# A nanobody against a flavobacterial lipocalin

A glutamate at the end of a strand, directly after a tyrosine, marks this site on a lipocalin family protein from Flavobacteriia. The binder is a nanobody, numbered sequentially along its chain, without an antibody numbering scheme. All structures and binding outcomes here are computed, not measured.

Target sequence: MKSAKLKSLKRLTRILGLSVFLFLVACEEDPINVDDRTQWLGAWVCNETSGDFAPQSYTITVYEGVQLDEITITGLHNEGTSWTIDANVYNRQLQIPSQTVDGLTISGSGSINSTGEQVNMTFTFNDGTGADNVVAYWTR

Starting nanobody: EVQLQASGGGLVQAGGSLRLSCAASRSISSFLLMGWYRQAPGKQRELVASIYSNGITLYPDSVKGRFAISRDNAENTVYLQMNSLKPEDTAVYYCNTLGEYGEYFWGQGTQVTVSS

The predicted pose of the binder on its target:
């Protein structure tokens, strides 16, 4: 019943025959090995609707990162073109792992809609003076 | 539409250097990103270098310190300087660009072979 028994790495068992094979084939087509980042890449207008500086709007740019599930986001929270953070994307979901870049700490999550035309996200930003909890959407 | 052509590949001994060029059919100053990827037989295509429109460069650890990307807007060309080459760098090298709406345009590849 444990997850490790049924879904641990590279389990090619015969217990479920074809259904286990089809499941493992789907897992072997791991989205991390497919470049799903394309719908996220490029310039966006980020609109903050809640947070200490809301309302505010500004341009961000999303680039590919080193790994196939990584992107970088430049200019989030209106920090300008020199402030770039790392994020991960998977199955239309965005995660910003907690990170500190140039003394500014950020974490967050979001999703992109099925047409790839809007991202909705929340993030927590801290410049050392307290947390700013932000709700935002991106359009283009 | 943009046409990209990678060139400058060849055979080189380990420890040697090569410079790859990627010529674009139109001004590269309008692209958000230019990049170099490589693909060895039986492997996934992997990022080698990127240069953002704001000048930030990005390298995986496998080439950091050995490879340098640069661009020349007047020549509509992006370069990859490859130093201290290793047999593991053997691959077909491709350049690409990122359009404003997140779409990639890819060039034809150039073969790099590093002999031991």
């Amino acid at each position: 019943m444990k997850s490790a028994k049924l879904k641990s790495l590279k389990r090619l068992t015969r217990i479920l025959g074809l259904s286990v094979f089809l499941f493992l084939v789907a897992c072997e087509e791991d989205p991390i090995n497919v470049d799903d980042r394309t719908q996220w890449l490029g310039a966006w207008v980020c609109n903050e609707t809640s947070g200490d500086f809301a309302p505010q709007s500004y341009t961000i740019t999303v680039y590919e990162g080193v790994q196939l599930d990584e992107i970088t986001i430049t200019g989030l929270h209106n920090e300008g073109t020199s402030w770039t953070i790392d994020a991960n994307v998977y199955n239309r979901q965005l995660q910003i792992p907690s990170q500190t870049v140039d003394g500014l700490t950020i974490s967050g999550s979001g999703s992109i809609n099925s047409t790839g035309e809007q991202v909705n996200m929340t993030f927590t930003f801290n410049d050392g003076t307290g947390a700013d909890n932000v709700v935002a959407y991106w359009t283009r | 539409e943009v046409q990209l052509q990678a060139s400058g590949g060849g055979l080189v001994q380990a420890g040697g250097s090569l410079r790859l060029s990627c010529a674009a059919s139109r001004s590269i100053s309008s692209f958000l990103l230019m990049g170099w990827y490589r693909q060895a037989p039986g492997k996934q295509r992997e990022l080698v270098a990127s240069i953002y429109s704001n000048g930030i460069t990005l390298y995986p650890d496998s080439v950091k310190g050995r490879f340098a990307i640069s661009r020349d807007n007047a020549e509509n060309t992006v370069y990859l300087q490859m130093n201290s080459l290793k047999p593991e760098d053997t691959a077909v090298y491709y350049c690409n660009t990122l359009g404003e709406y997140g779409e990639y345009f890819w060039g034809q590849g150039t073969q790099v072979t590093v002999s031991s």

In the starting model, the target's Glu64 accepts hydrogen bonds from the binder's Tyr37 and Tyr104. The neighboring target residue, Tyr63, meets the binder's CDR1 and CDR2 loops, while CDR3 lies against the target's Leu41. Each round mutates the best design so far and is judged against it.

## Round 1: Leu32Val

Under Leu32Val, predicted binding is worse. In CDR1, Leu32 rests against the target's Gly42, and the variant cannot be placed reliably on the target. Glycine has no side chain to offer, so the shorter valine may fail to reach it.

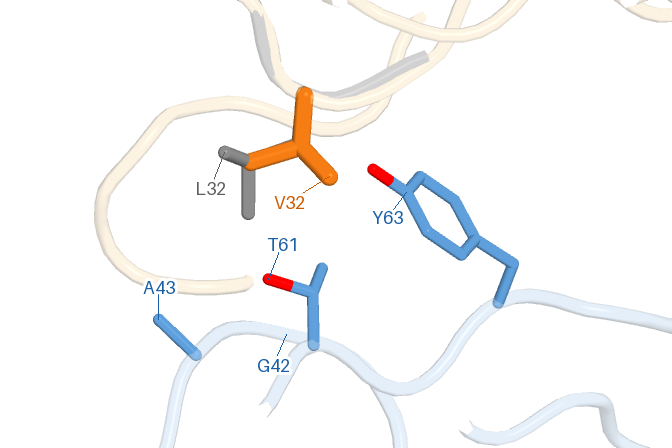
Leu32Val overlaid on the earlier pose near target Gly42 and Thr61, with the old side chain gray, the new one orange and target residues blue. Here and below, any dashes link polar atoms that lie close in one sampled model; the text goes by what most predictions agree on, which may be fewer bonds.

## Round 2: Asn54Arg

If Asn54Arg is engineered into CDR2, the target is expected to find the binder a looser partner. Asn54 hydrogen-bonds to the backbone of the target's Thr81, and with arginine no dependable pose emerges. Arginine can donate hydrogen bonds too, but is probably too long for this spacing.

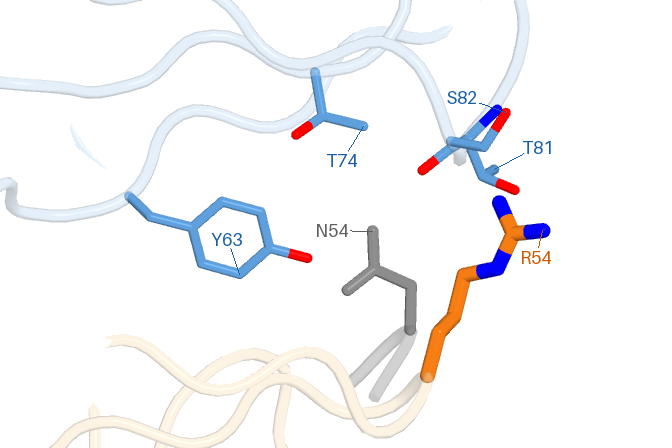
Asn54Arg overlaid on the earlier pose near target Tyr63 and Thr81.

## Round 3: Leu33Lys

Should Leu33Lys be made, recognition of the target is predicted to deteriorate. Leu33, in CDR1, lies against the target's Tyr63, whereas the lysine variant has no trustworthy pose. Despite the target's acidic Glu64 nearby, a long, charged side chain seems a poor fit.

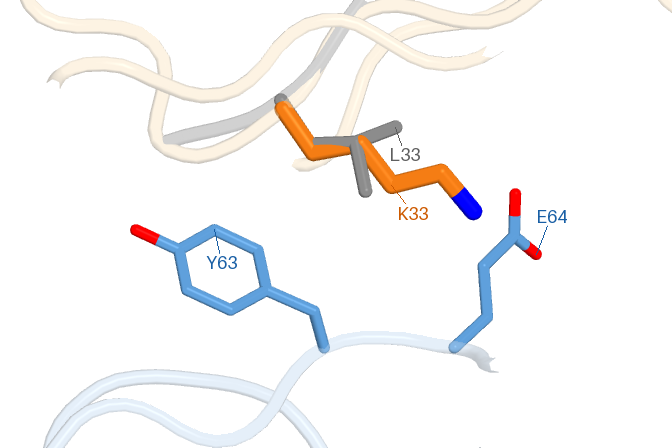
Leu33Lys overlaid on the earlier pose near target Tyr63 and Glu64.

## Round 4: Thr57Leu

The Thr57Leu variant is predicted to be a much stronger binder and is carried forward. Neither side chain at this CDR2 position makes lasting contact with the target. Elsewhere, the binder's Leu33 now touches the target's Glu64, and its Leu47 and Ile56 meet the target's Val66 and Thr84, respectively. The effect appears indirect, perhaps through the way CDR2 settles.

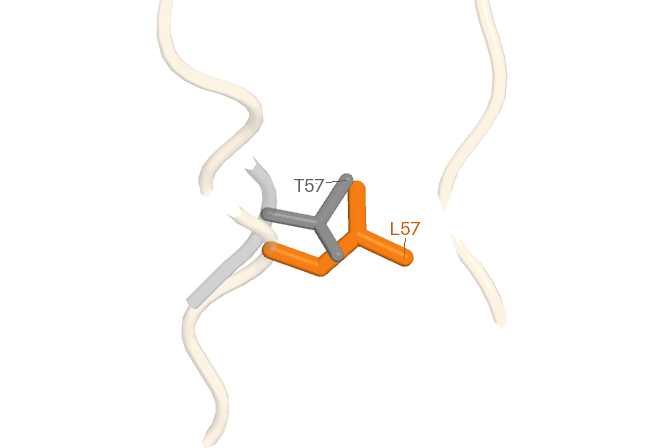
Thr57Leu, with no target residue close enough to be drawn.

## Round 5: Tyr104His

Computation gives weaker binding for Tyr104His. In CDR3, Tyr104 lies against the target's Leu41 and Glu64 and hydrogen-bonds to the latter. Histidine keeps that bond but loses the packing, suggesting that the larger ring matters. The binder's Leu33 and Ser50 also lose their contacts with the glutamate.

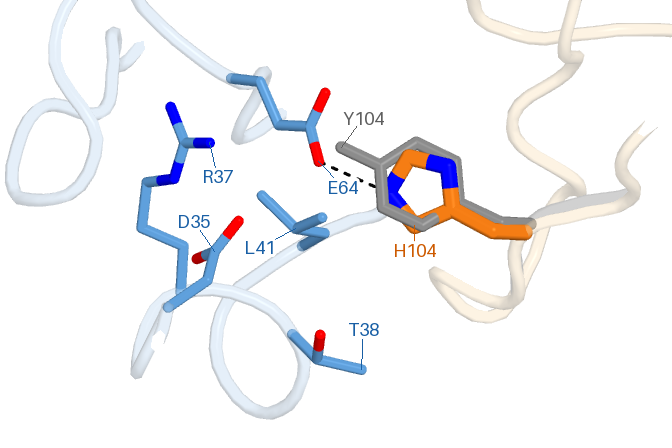
Tyr104His near target Thr38, Leu41 and Glu64.

## Round 6: Tyr52Ile

The sequence containing Tyr52Ile binds far more loosely in the prediction. Tyr52, in CDR2, sits against the target's Tyr63 and hydrogen-bonds to the target's Thr72 and Glu64 backbone. Isoleucine has neither an aromatic ring nor a hydroxyl, and the variant's placement is uncertain.

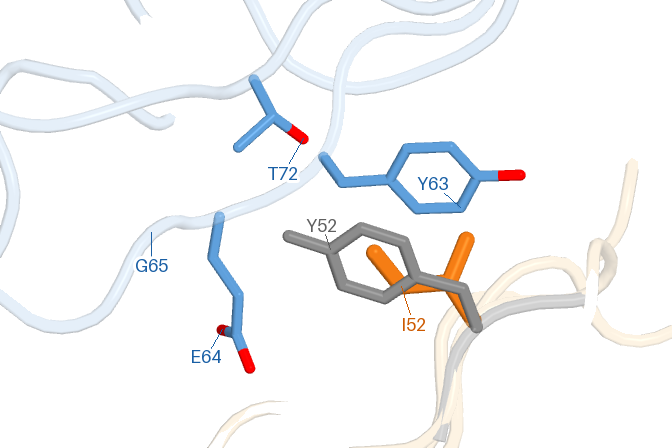
Tyr52Ile overlaid on the earlier pose near target Tyr63, Glu64 and Thr72.

## Round 7: Tyr52Leu

Under Tyr52Leu, modelled binding is much worse, and no reliable pose is found. Leucine might offer the target's Tyr63 a nonpolar surface, but it cannot supply tyrosine's side-chain hydrogen bonding. Hydrophobicity alone appears insufficient.

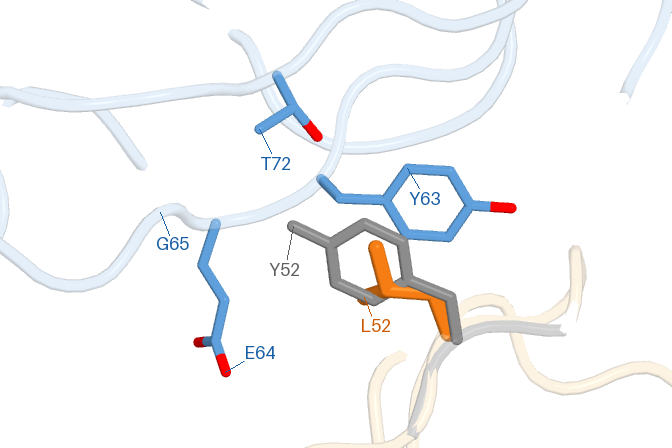
Tyr52Leu overlaid on the earlier pose near target Tyr63, Glu64 and Thr72.

## Round 8: Tyr52Gln

With Tyr52Gln, the target is expected to find the binder a far looser partner. Glutamine still touches the target's Tyr63 but, although polar, reproduces none of tyrosine's hydrogen bonds. The binder's Ser50 also loses its bond to the target's Glu64, and its Ile56 leaves the target's Thr84. A flexible amide seems unable to replace a hydroxyl held on a rigid ring.

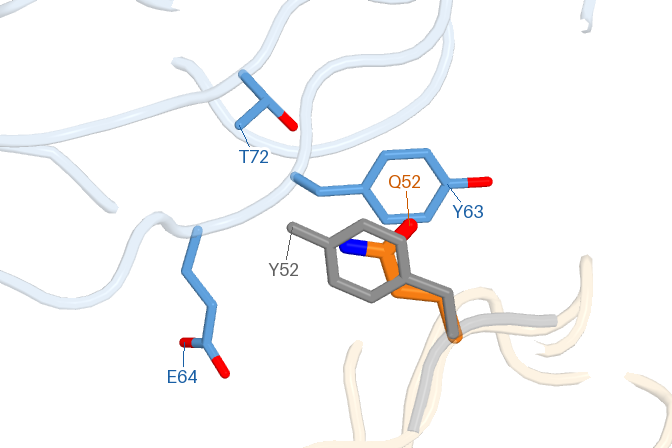
Tyr52Gln near target Tyr63, Glu64 and Thr72, with the old binder overlaid on the new pose.

## Round 9: Leu32Asn

Should Leu32Asn be made, predicted recognition deteriorates sharply. In the best design so far, Leu32 covers the target's Thr61 as well as Gly42, while the variant has no dependable pose. Asparagine is shaped much like leucine but polar, so together with the valine result this suggests a need for both reach and nonpolar character.

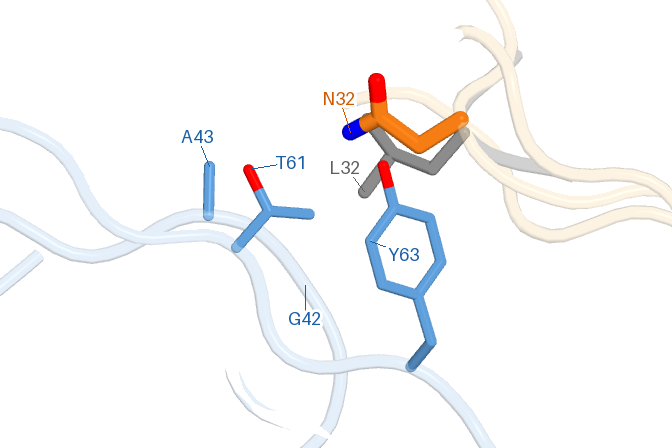
Leu32Asn overlaid on the earlier pose near target Gly42 and Thr61.

## Round 10: Asn54Val

The Asn54Val variant is modelled as a much weaker binder. Its pose is uncertain, and valine's side chain cannot hydrogen-bond to the backbone of the target's Thr81 as asparagine can. Being compact is apparently not enough here.

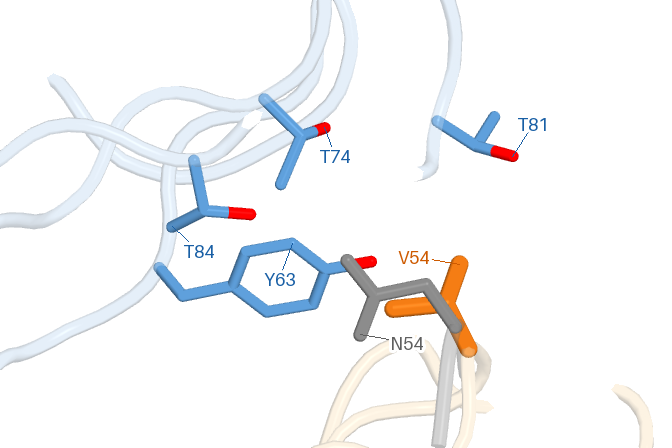
Asn54Val near target Tyr63, Thr74, Thr81 and Thr84.

## Round 11: Asn54Phe

Computation gives far weaker binding for Asn54Phe, again without a reliable placement. Phenylalanine adds bulk and removes the amide that reaches the target's Thr81. All the replacements so far fit a preference for a short, polar side chain.

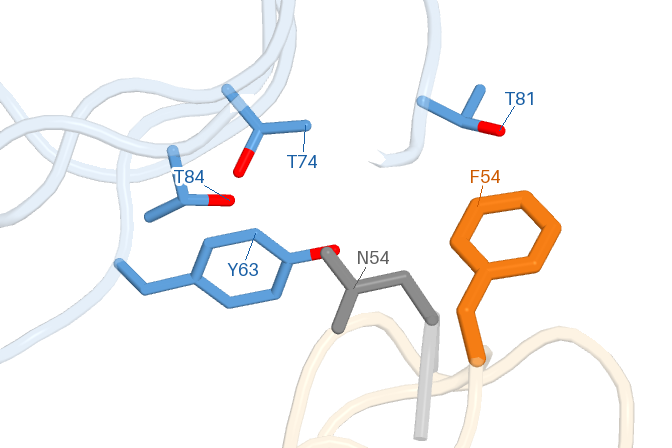
Asn54Phe overlaid on the earlier pose near target Tyr63 and Thr81.

## Round 12: Ile56Ala

The sequence containing Ile56Ala is predicted to bind much more loosely. Ile56, in CDR2, leans on the target's Thr84, and alanine keeps no consistent contact. The binder's Leu33 and Ser50 also lose touch with the target's Glu64, so isoleucine's bulk may help seat the wider interface.

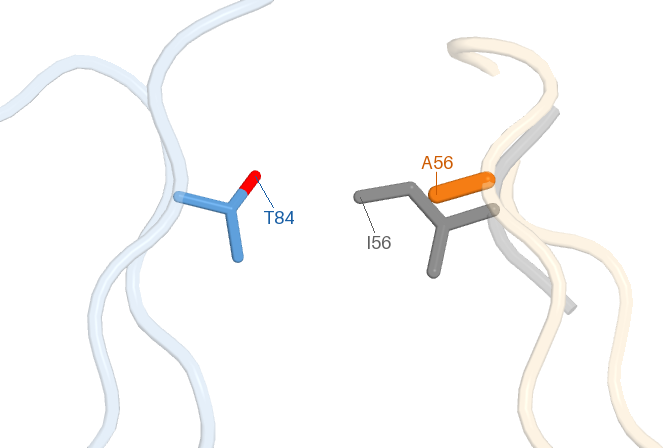
Ile56Ala beside target Thr84.

## Round 13: Tyr52Ser

Under Tyr52Ser, computed binding is far worse, and the binder finds no settled position. Serine retains a hydroxyl but holds it close to the backbone, probably out of reach of the target's Thr72. It also has no ring to set against the target's Tyr63.

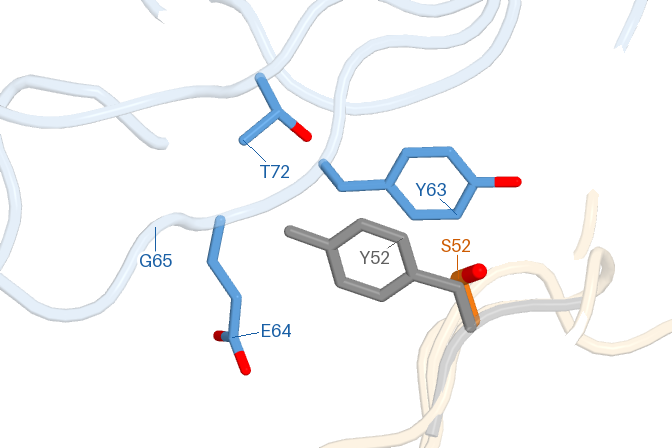
Tyr52Ser overlaid on the earlier pose near target Tyr63, Glu64 and Thr72.

## Round 14: Glu100Asn

If Glu100Asn is introduced, the target is expected to find the binder a much tighter partner, and the mutation joins Thr57Leu in the best design so far. Old and new residues at this CDR3 position make the same backbone-to-backbone hydrogen bond with the target's Ala43. Nearby, the binder's Tyr101 gains contact with the target's Arg140, and its Gly102 recovers a backbone bond to the target's Leu41, seen in the starting model. Removing a negative charge near an acidic site may let the loop sit closer, although the contacts do not establish this.

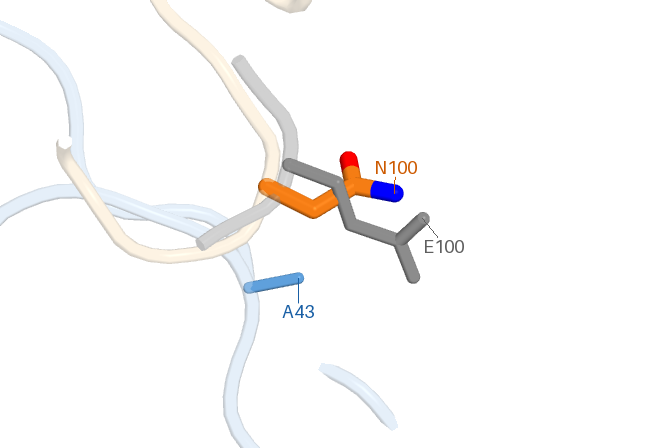
Glu100Asn beside target Ala43.

## Round 15: Tyr59Lys

Should Tyr59Lys be made, recognition is predicted to deteriorate greatly. Either residue at this CDR2 position only grazes the target's Val66, so local contacts do not explain the result. Farther away, the binder's Leu33 and Tyr37 stop packing against the target's Glu64, and Tyr37 loses a hydrogen bond to the target's Arg37. Tyr59 may support the binder's own structure.

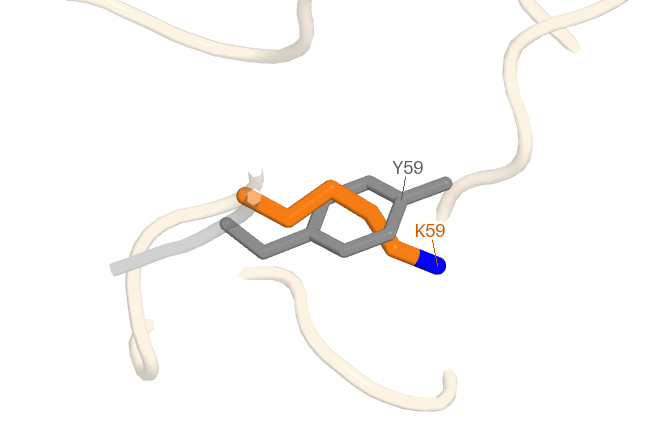
Tyr59Lys, with no target residue near enough to be drawn.

## Round 16: Tyr52Val

The Tyr52Val variant is computed to be a far weaker binder, with no trustworthy pose. Short, nonpolar valine presumably cannot span the target's Tyr63, Glu64 and Thr72. Like the other replacements here, it lacks tyrosine's combination of ring and distant hydroxyl.

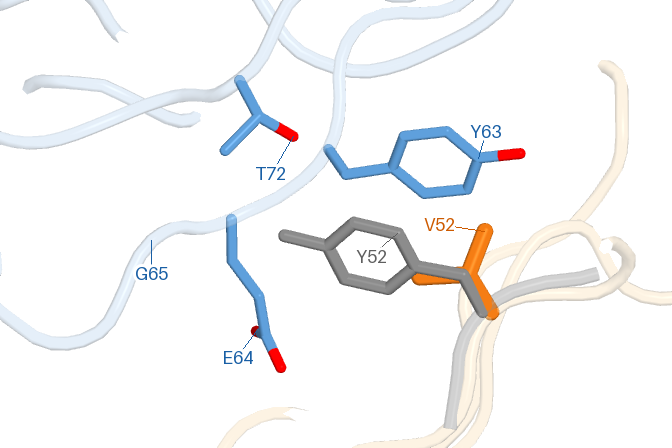
Tyr52Val overlaid on the earlier pose near target Tyr63, Glu64 and Thr72.

## Round 17: Tyr104Arg

Computation gives much weaker binding for Tyr104Arg. Arginine forms a salt bridge with the target's Glu64 but gives up tyrosine's packing against that residue and the target's Leu41. As with histidine, a polar link to the glutamate does not seem to repay the lost surface contact.

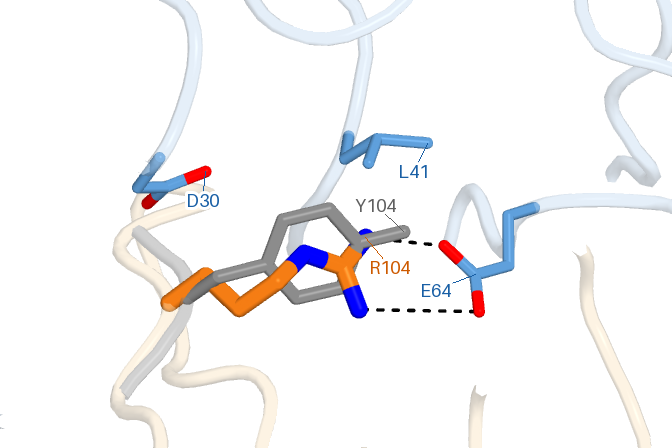
Tyr104Arg near target Asp30, Leu41 and Glu64, with the old binder overlaid on the new pose.

## Round 18: Leu33Thr

The sequence containing Leu33Thr binds more tightly in the prediction, and the mutation is kept. Threonine preserves leucine's contacts with the target's Tyr63 and Glu64 and adds a hydrogen bond to the glutamate. The binder's Tyr52 gains packing against the target's Thr72, and its Asn54 against Tyr63, although its Tyr37 lets go of Glu64. Unlike lysine, a small, neutral donor seems to fit this space.

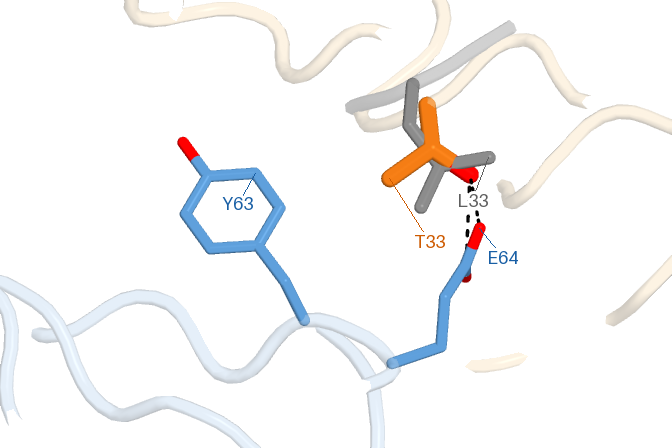
Leu33Thr beside target Tyr63 and Glu64.

## The resulting design

The best design overall combines Leu33Thr, Thr57Leu and Glu100Asn. Its interface is modelled with confidence, and its predicted binding is far better than that of the starting nanobody.

Final sequence: EVQLQASGGGLVQAGGSLRLSCAASRSISSFLTMGWYRQAPGKQRELVASIYSNGILLYPDSVKGRFAISRDNAENTVYLQMNSLKPEDTAVYYCNTLGNYGEYFWGQGTQVTVSS

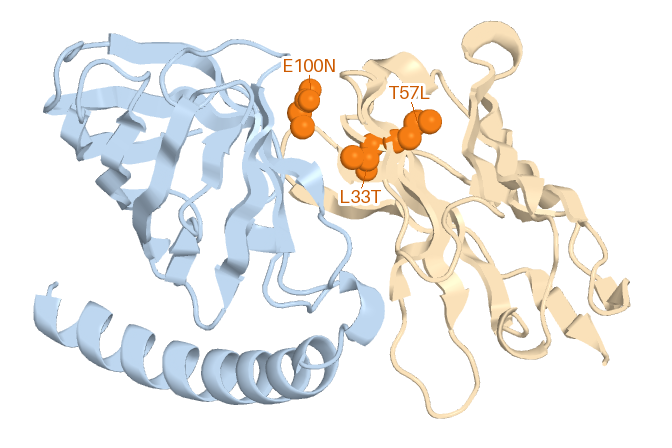
The whole final complex, with the target pale blue, the binder pale orange and the side chains that differ from the start as orange spheres.

## What this target wants from a binder

The predictions favor a binder that surrounds the target's Tyr63 and Glu64 with neutral side chains able both to pack and to hydrogen-bond. On the binder, that means tyrosines at 52 and 104 and a small hydroxyl-bearing residue at 33, with Ser50 and Ser53 adding hydrogen bonds. Other aromatics at 52 remain untested.

Around this center, the models favor the binder's Asn54 for reaching the target's Thr81 backbone, and sizeable aliphatic side chains at 32 and 56 for covering the target's Gly42, Thr61 and Thr84. They also prefer leucine at binder position 57, tyrosine at 59 and neutral asparagine at 100, apparently for indirect reasons.

The predictions argue against shortening those aliphatic side chains, making position 32 polar, putting long or nonpolar residues at 54, or giving up either central tyrosine. Positive charge is no shortcut to the target's glutamate: lysine at 33 and arginine at 104 both weaken predicted binding, the latter even with a salt bridge in place.